User: A phenylalanine on a loop stands out in this otherwise mostly helical site on a DUF6818 domain-containing protein from Phytophthora. The binder is an 88-residue minibinder.

Target sequence: MARERGWSAPETLYMLGPVKQILPFGSNQWNAVQLQYNTGLPNGFSTRDAESIKRKFYALKNTRKPTGDPS

Starting binder: MSEHERQLARNLRIARNWAEEQGFTPAEIKEMADYLTELMKIVVKMDNSSSHEKEMDLATELADAHEDYDAFVERVAARKAAERALNQ

Modelled complex:
């Protein structure tokens, strides 16, 4: 039960909005991303802190959509 | 003037003002501006993408380029802060 909550594709796409707008370059701007993310949060999405958002964003380099044609 | 040009101008103004306060040189500020310009090119592609799948592929490219930008800014800012602390 105590696993870190993952990021769904809709949550990730939503997170990209504030990141694209701000293009943060330090902790102050990542805090601004956190504020925008949590202010407009769609129903069913959980709040996230700046470190979680930053970690997920940079993890995109290593996260790939499934290969082949399952979708 | 396009919306992306307005956004880039705002991002550049904010970054330059902050960097000047941190003591960045003109060359370092220009390098920050070059990073932001390249990031905006990727953002334009993302905003013009026709599918969420294409946007996610471009997000991988954005994250890679942005990591280099963030690391550059953090390294220079840390060096300037250390220099100020030694001079006090």
């Amino acid at each position: 039960m105590a696993r870190e909550r993952g990021w769904s594709a809709p949550e990730t796409l939503y997170m990209l909005g504030p990141v694209k707008q701000i293009l943060p370059f330090g902790s102050n701007q990542w805090n601004a991303v956190q504020l925008q993310y949590n202010t407009g949060l769609p129903n069913g999405f959980s709040t996230r802190d700046a470190e979680s958002i930053k970690r997920k964003f940079y993890a995109l380099k290593n996260t790939r959509k499934p290969t082949g044609d399952p979708s | 003037m396009s919306e992306h040009e307005r956004q880039l101008a705002r991002n550049l103004r904010i970054a330059r003002n902050w960097a000047e306060e941190q003591g960045f040189t003109p060359a370092e500020i220009k390098e920050m501006a070059d990073y932001l310009t390249e990031l905006m090119k990727i953002v334009v592609k993302m905003d013009n993408s026709s599918s969420h799948e294409k946007e996610m592929d471009l997000a991988t490219e954005l994250a890679d380029a942005h990591e280099d930008y963030d690391a550059f800014v953090e390294r220079v800012a840390a060096r300037k802060a250390a220099e100020r602390a030694l001079n006090q």

How do they fit together?

Advisor: Three binder helices surround that phenylalanine, the target's F25, and helix 3 also runs past the target's L16, F57, Y58 and K61. Every structure and binding effect here comes from computation, with no experiment behind it. Each design is built on the template, meaning the best design so far, and compared with it.

User: What does A59Q do in helix 3?

Advisor: It ranks far worse. Glutamine still meets the target's L16, as alanine does, but the binder's M46 loses L16, and its H52 and E55 lose the target's L13. The longer, polar side chain probably wedges the surfaces apart. The starting design remains the template.

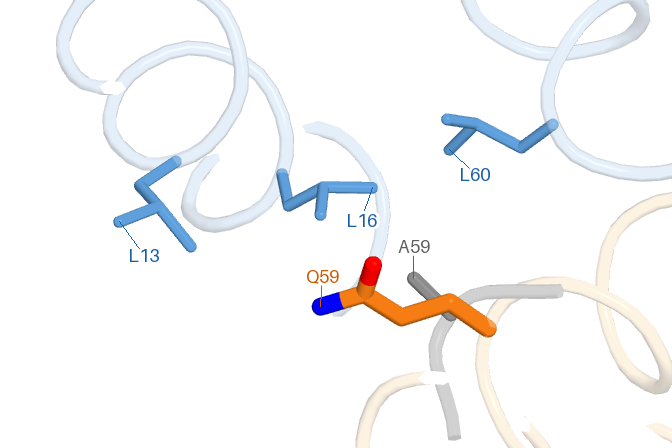
A59Q is shown with the old side chain in gray, the new one in orange, and target residues L13, L16 and L60 in blue. Only one of the repeated predictions is pictured each time, with dashes for its possible hydrogen bonds; only those that persist from model to model count as bonds in the text.

User: And L39I in helix 2?

Advisor: This design is predicted to bind more weakly, so leucine stays. Leucine rests against the target's L23, whereas isoleucine only grazes it. The binder's L36 also loses L23, although its N11 gains that contact. Branching nearer the backbone seems to fit less well here.

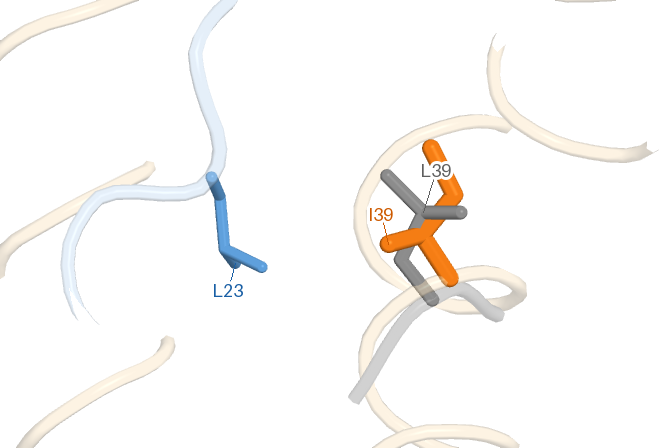
L39I is shown beside the target's L23.

User: How does V44S/H66N/Y69L fare?

Advisor: It scores level with the template and is not kept. Binder position 44 has no steady target contact either way, and leucine at 69 keeps tyrosine's contact with the target's F25. Asparagine at 66 retains histidine's hydrogen bond to the target's P24 backbone and its contact with F57, while trading packing against L23, P24 and Y58 for a hydrogen bond to Y58. Opposing effects could be cancelling.

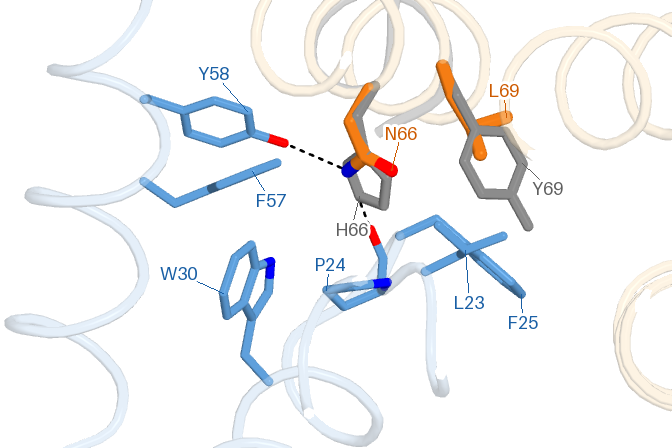
H66N and Y69L appear with target residues L23, P24, F25, W30, F57 and Y58.

User: What about Y69M alone?

Advisor: It is predicted to bind more tightly and becomes the template. Both side chains lie against the target's F25 from helix 3, and the binder's E67 loses contact with the target's Y58. Flexible methionine may settle around the F25 ring more easily, though the contacts alone do not explain the gain.

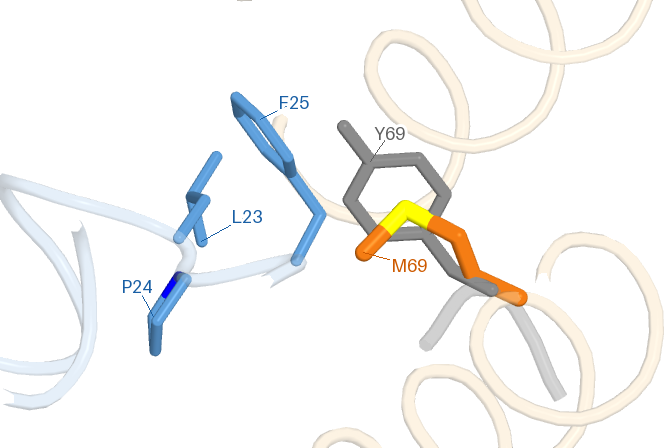
Y69M is drawn with the target's L23, P24 and F25.

User: What happens with A15Q/E55D/A59E?

Advisor: The design scores far below the template and is dropped. It cannot be placed reliably on the target, so its contacts are unknown. In the template, the binder's A15 meets target F25, E55 meets target L13 and forms a salt bridge with K20, and A59 meets target L16. Crowding at 59 is a plausible cause, given A59Q, but no substitution is isolated.

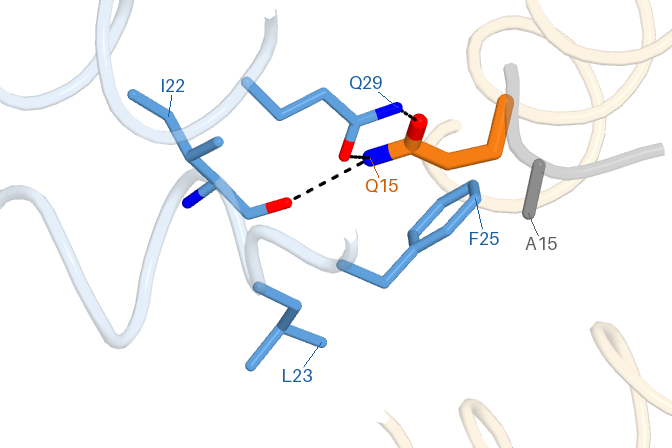
A15Q is shown with target residues I22, L23, F25 and Q29.

User: And L36Q/M40H/M46F, all in helix 2?

Advisor: That combination ranks worse, leaving the template unchanged. Glutamine at 36 only brushes the target's L23 and F25, where leucine sits firmly against L23. Position 40 remains marginal, and phenylalanine at 46 keeps methionine's contacts with target L16 and K20. The binder's Q7 and N11 lose hydrogen bonds to the target backbone, and its E55 loses the K20 salt bridge, suggesting a disturbance that spreads beyond helix 2.

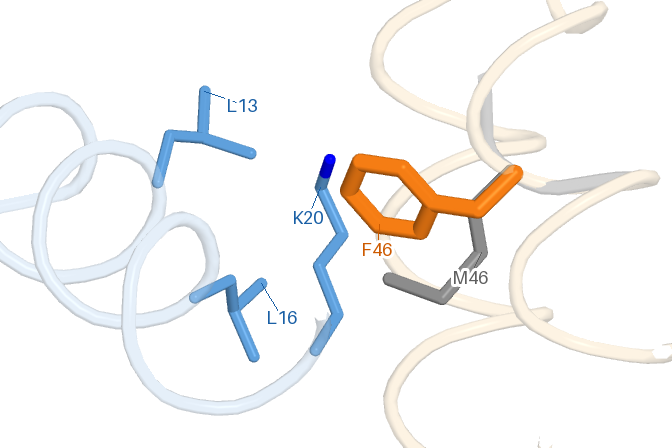
M46F appears beside the target's L13, L16 and K20.

User: How does W18V/H52Q/M69Y compare?

Advisor: It is predicted to bind far more weakly and is set aside. Binder positions 18 and 69 still reach the target's F25, and 52 still reaches its L13. However, the binder's N11 loses its hydrogen bond to the target's I22 backbone, and H66 loses target L23 while gaining a hydrogen bond to Y58. Undoing Y69M probably contributes, and valine may cover F25 less fully than tryptophan.

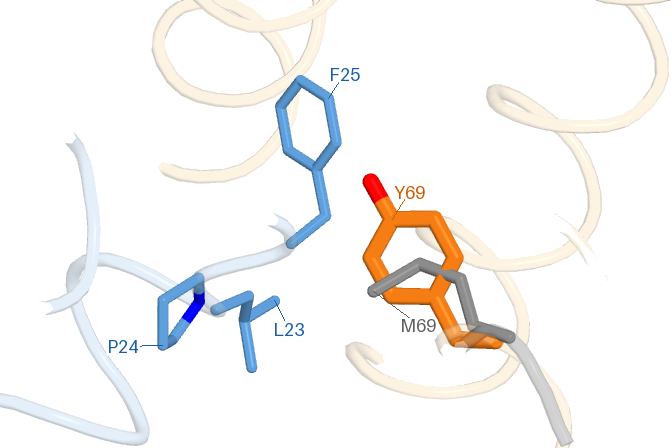
M69Y is shown with target residues L23, P24 and F25.

User: What does E67Q do in helix 3?

Advisor: The ranking hardly moves, and glutamate stays. Its salt bridge with the target's K61 becomes a hydrogen bond, and glutamine adds contact with the target's Y58. The negative charge seems dispensable here.

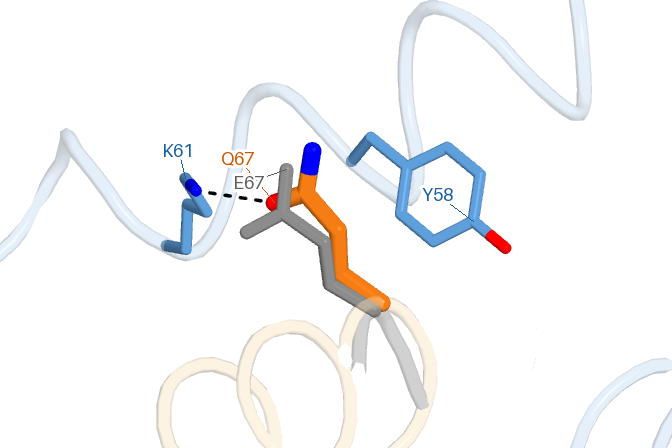
E67Q is drawn with the target's Y58 and K61.

User: What about W18F/H66N/D70E?

Advisor: This design ranks better, and all three substitutions enter the template. Phenylalanine at 18 keeps an aromatic ring against the target's F25. Asparagine at 66 again gives up some packing while hydrogen bonding to the target's P24 backbone and Y58.

Aspartate at 70 only hydrogen bonds to target Y58. Glutamate, one carbon longer, lies against target F25, W30 and Y58, hydrogen bonds to W30 and Y58, and forms a salt bridge with K54. That reach is a likely source of the gain, although no design tests D70E alone.

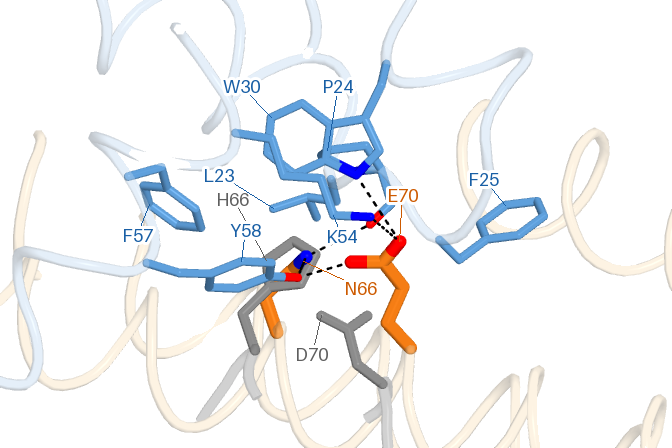
H66N and D70E appear with target residues L23, P24, F25, W30, K54, F57 and Y58.

User: How does A27E/T60I/M69L do?

Advisor: Predicted binding is about the same, so none is carried forward. Binder position 27 makes no lasting target contact, and leucine at 69 still meets target F25. Isoleucine at 60 cannot make threonine's hydrogen bond to the target's L60 backbone, but it leans on target L60, K61 and R64, which may compensate.

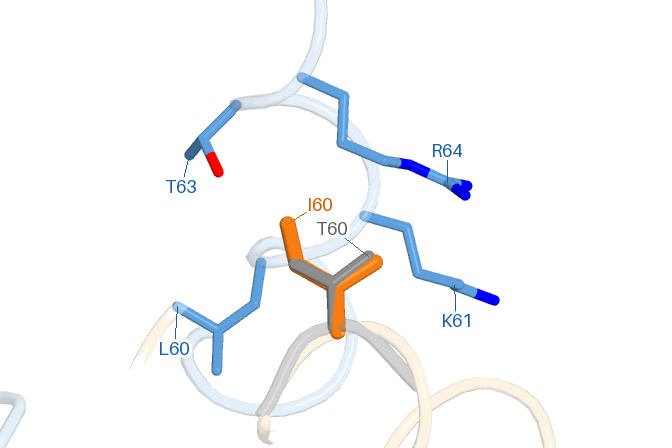
T60I is shown with the target's L60, K61, T63 and R64.

User: And A15F/L62Y/E70V?

Advisor: It ranks far worse and is discarded. Valine at 70 retains target F25 but loses glutamate's links to W30, Y58 and K54. Phenylalanine at 15 still meets F25, while tyrosine at 62 keeps target F57 and adds V19 and L23. The binder's L39 loses L23. Losing the polar network probably hurts, though the two added rings may also crowd the interface.

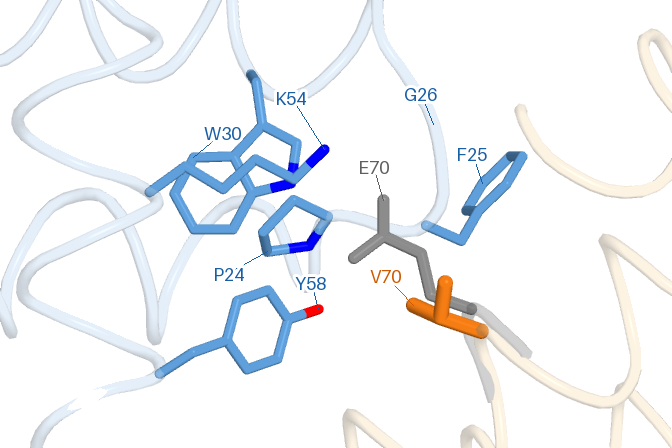
E70V is drawn with target residues P24, F25, G26, W30, K54 and Y58.

User: What does F18Y change in helix 1?

Advisor: It scores on a par with the template, which keeps phenylalanine. Either ring meets the target's F25, and the hydroxyl finds no target partner. The binder's I14 gains F25, while its E70 loses packing against target Y58.

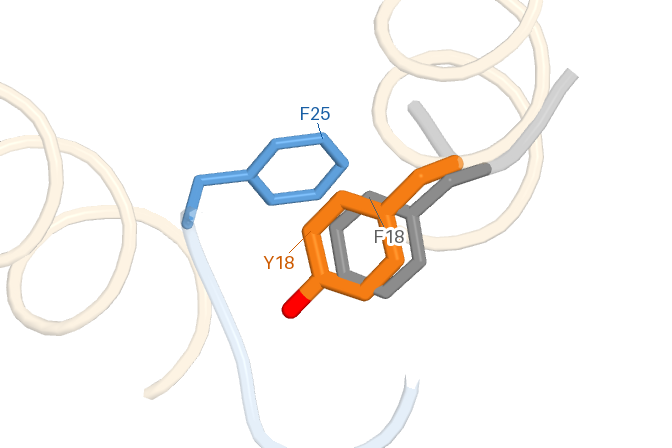
F18Y appears beside the target's F25.

User: How about L39F?

Advisor: The design is predicted to bind far worse, so leucine stays. Phenylalanine still contacts the target's L23, and the binder's T60 and L62 even gain contacts, so the contacts offer no clear explanation. Together with L39I, this suggests that the position needs leucine's particular shape as well as its hydrophobicity.

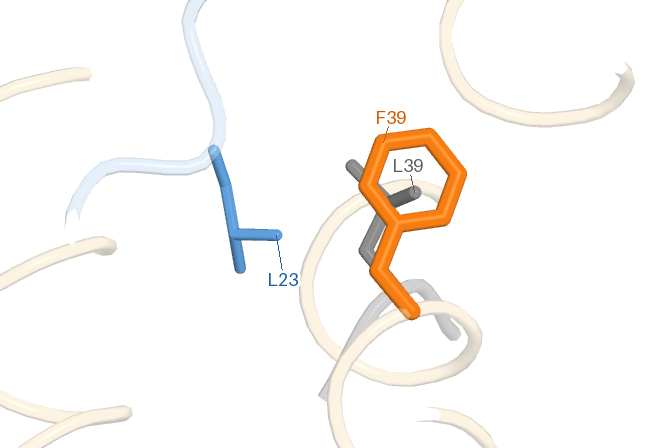
L39F is shown with the target's L23.

User: What happens with A15E in helix 1?

Advisor: It ranks about the same and is not adopted. Glutamate only skims the target's F25, and the binder's N11 loses its bond to the target's I22 backbone, while binder M40 and V43 gain target L23. This tolerance makes size at 15 a less likely explanation for the designs containing A15Q or A15F.

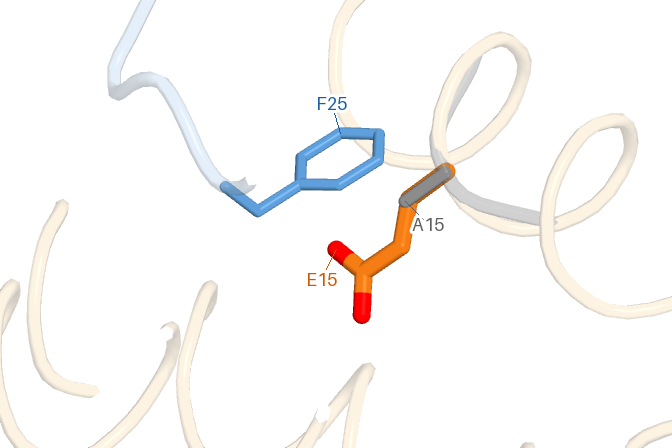
A15E is drawn next to the target's F25.

User: And A63Y in helix 3?

Advisor: It scores far below the template, so alanine remains. Tyrosine keeps alanine's contacts with target F57 and Y58 and adds K61. But the binder's M56 and T60 lose their links to target L60, and its E67 loses the K61 salt bridge. As at 59, a large side chain probably keeps helix 3 from seating closely.

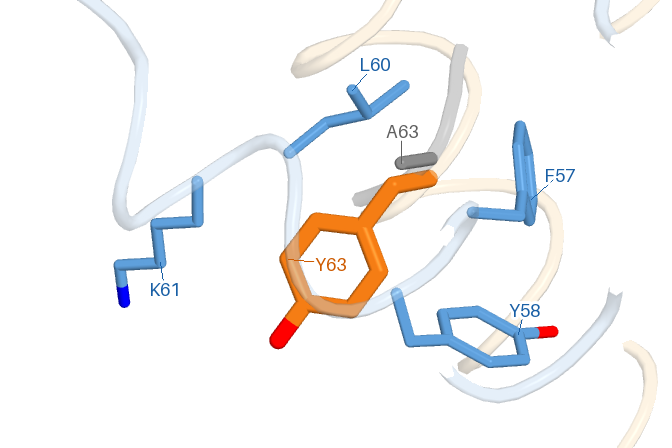
A63Y appears with target residues F57, Y58, L60 and K61.

User: What does M32F do in helix 2?

Advisor: Predicted binding is essentially unchanged, as is the template. Phenylalanine takes over methionine's contact with the target's F25. The binder's I14 gains F25 as its A15 loses it, suggesting a small rearrangement around the ring.

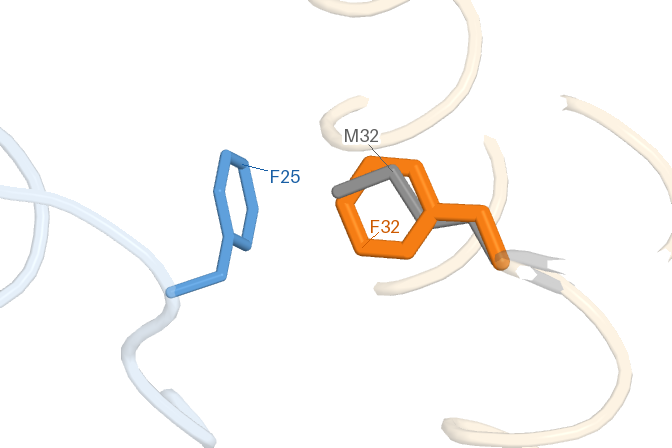
M32F is shown beside the target's F25.

User: And M32Q?

Advisor: This also ranks level with the template, and methionine stays. Glutamine makes only glancing contact with the target's F25, so close packing from binder position 32 appears to contribute little.

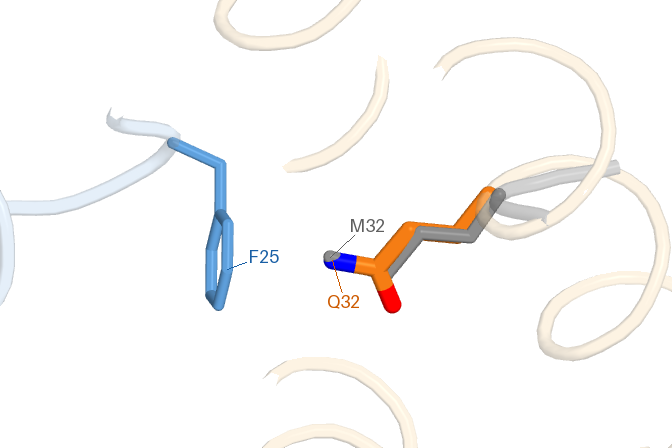
M32Q is drawn with the target's F25.

User: How does L62A/E67R/V73I fare?

Advisor: It scores about the same and is not kept. Alanine at 62 nearly loses the target's F57, while isoleucine at 73 retains its F25. Arginine at 67 replaces the salt bridge with a like charge near target K61, but hydrogen bonds to the Y58 backbone. Gains and losses may offset each other.

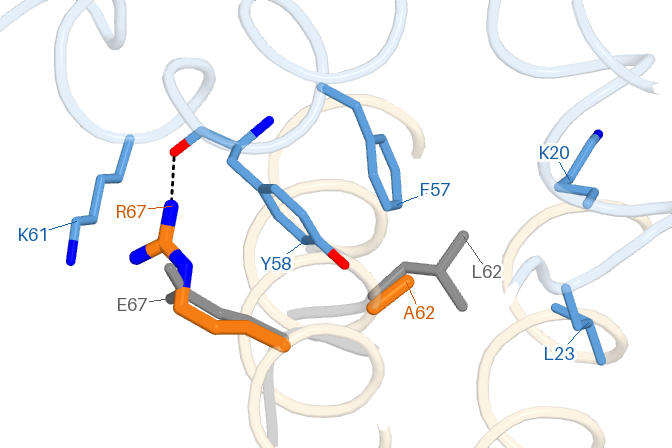
E67R and L62A appear with target residues K20, L23, F57, Y58 and K61.

User: Which design is best overall?

Advisor: The one carrying W18F/H66N/Y69M/D70E. It ranks far better than the start, and its interface is predicted with confidence.

Final binder: MSEHERQLARNLRIARNFAEEQGFTPAEIKEMADYLTELMKIVVKMDNSSSHEKEMDLATELADANEDMEAFVERVAARKAAERALNQ

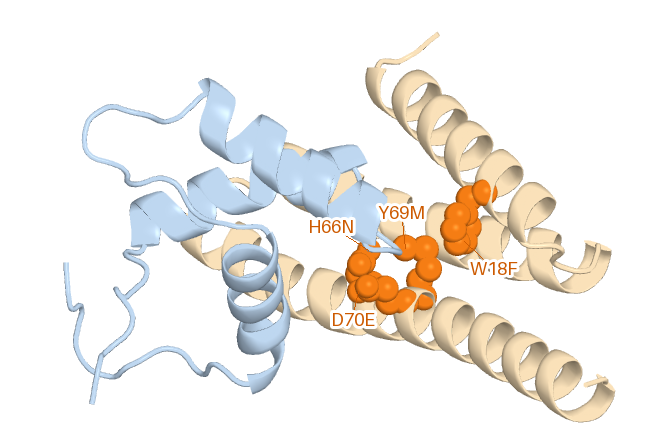
The whole final complex shows the target in pale blue and the binder in pale orange, with side chains that differ from the start as orange spheres.

User: What does this target want from a binder?

Advisor: The predictions favor a hydrophobic cradle for the target's F25, with methionine preferred over tyrosine at binder position 69 and probably an aromatic ring at 18. Beside it, they favor glutamate at 70, reaching target W30, K54 and Y58, and asparagine at 66, bonding to the target's loop backbone and Y58. The benefit of those two is seen only together with W18F.

They also favor leucine at binder position 39 against target L23, and alanines at 59 and 63, where helix 3 lies close to target L16, F57 and Y58. Around this core, the best design keeps hydrogen bonds from its Q7 and N11 to the target backbone, and salt bridges from its D47 and E55 to target K20, though none of these positions is tested alone.

Binder positions 15, 32 and 67 tolerate the single substitutions tried. The changes to avoid are bulk at 59 or 63, a different shape at 39 and, less certainly, a polar residue at 36 or a small hydrophobic one at 18 or 70.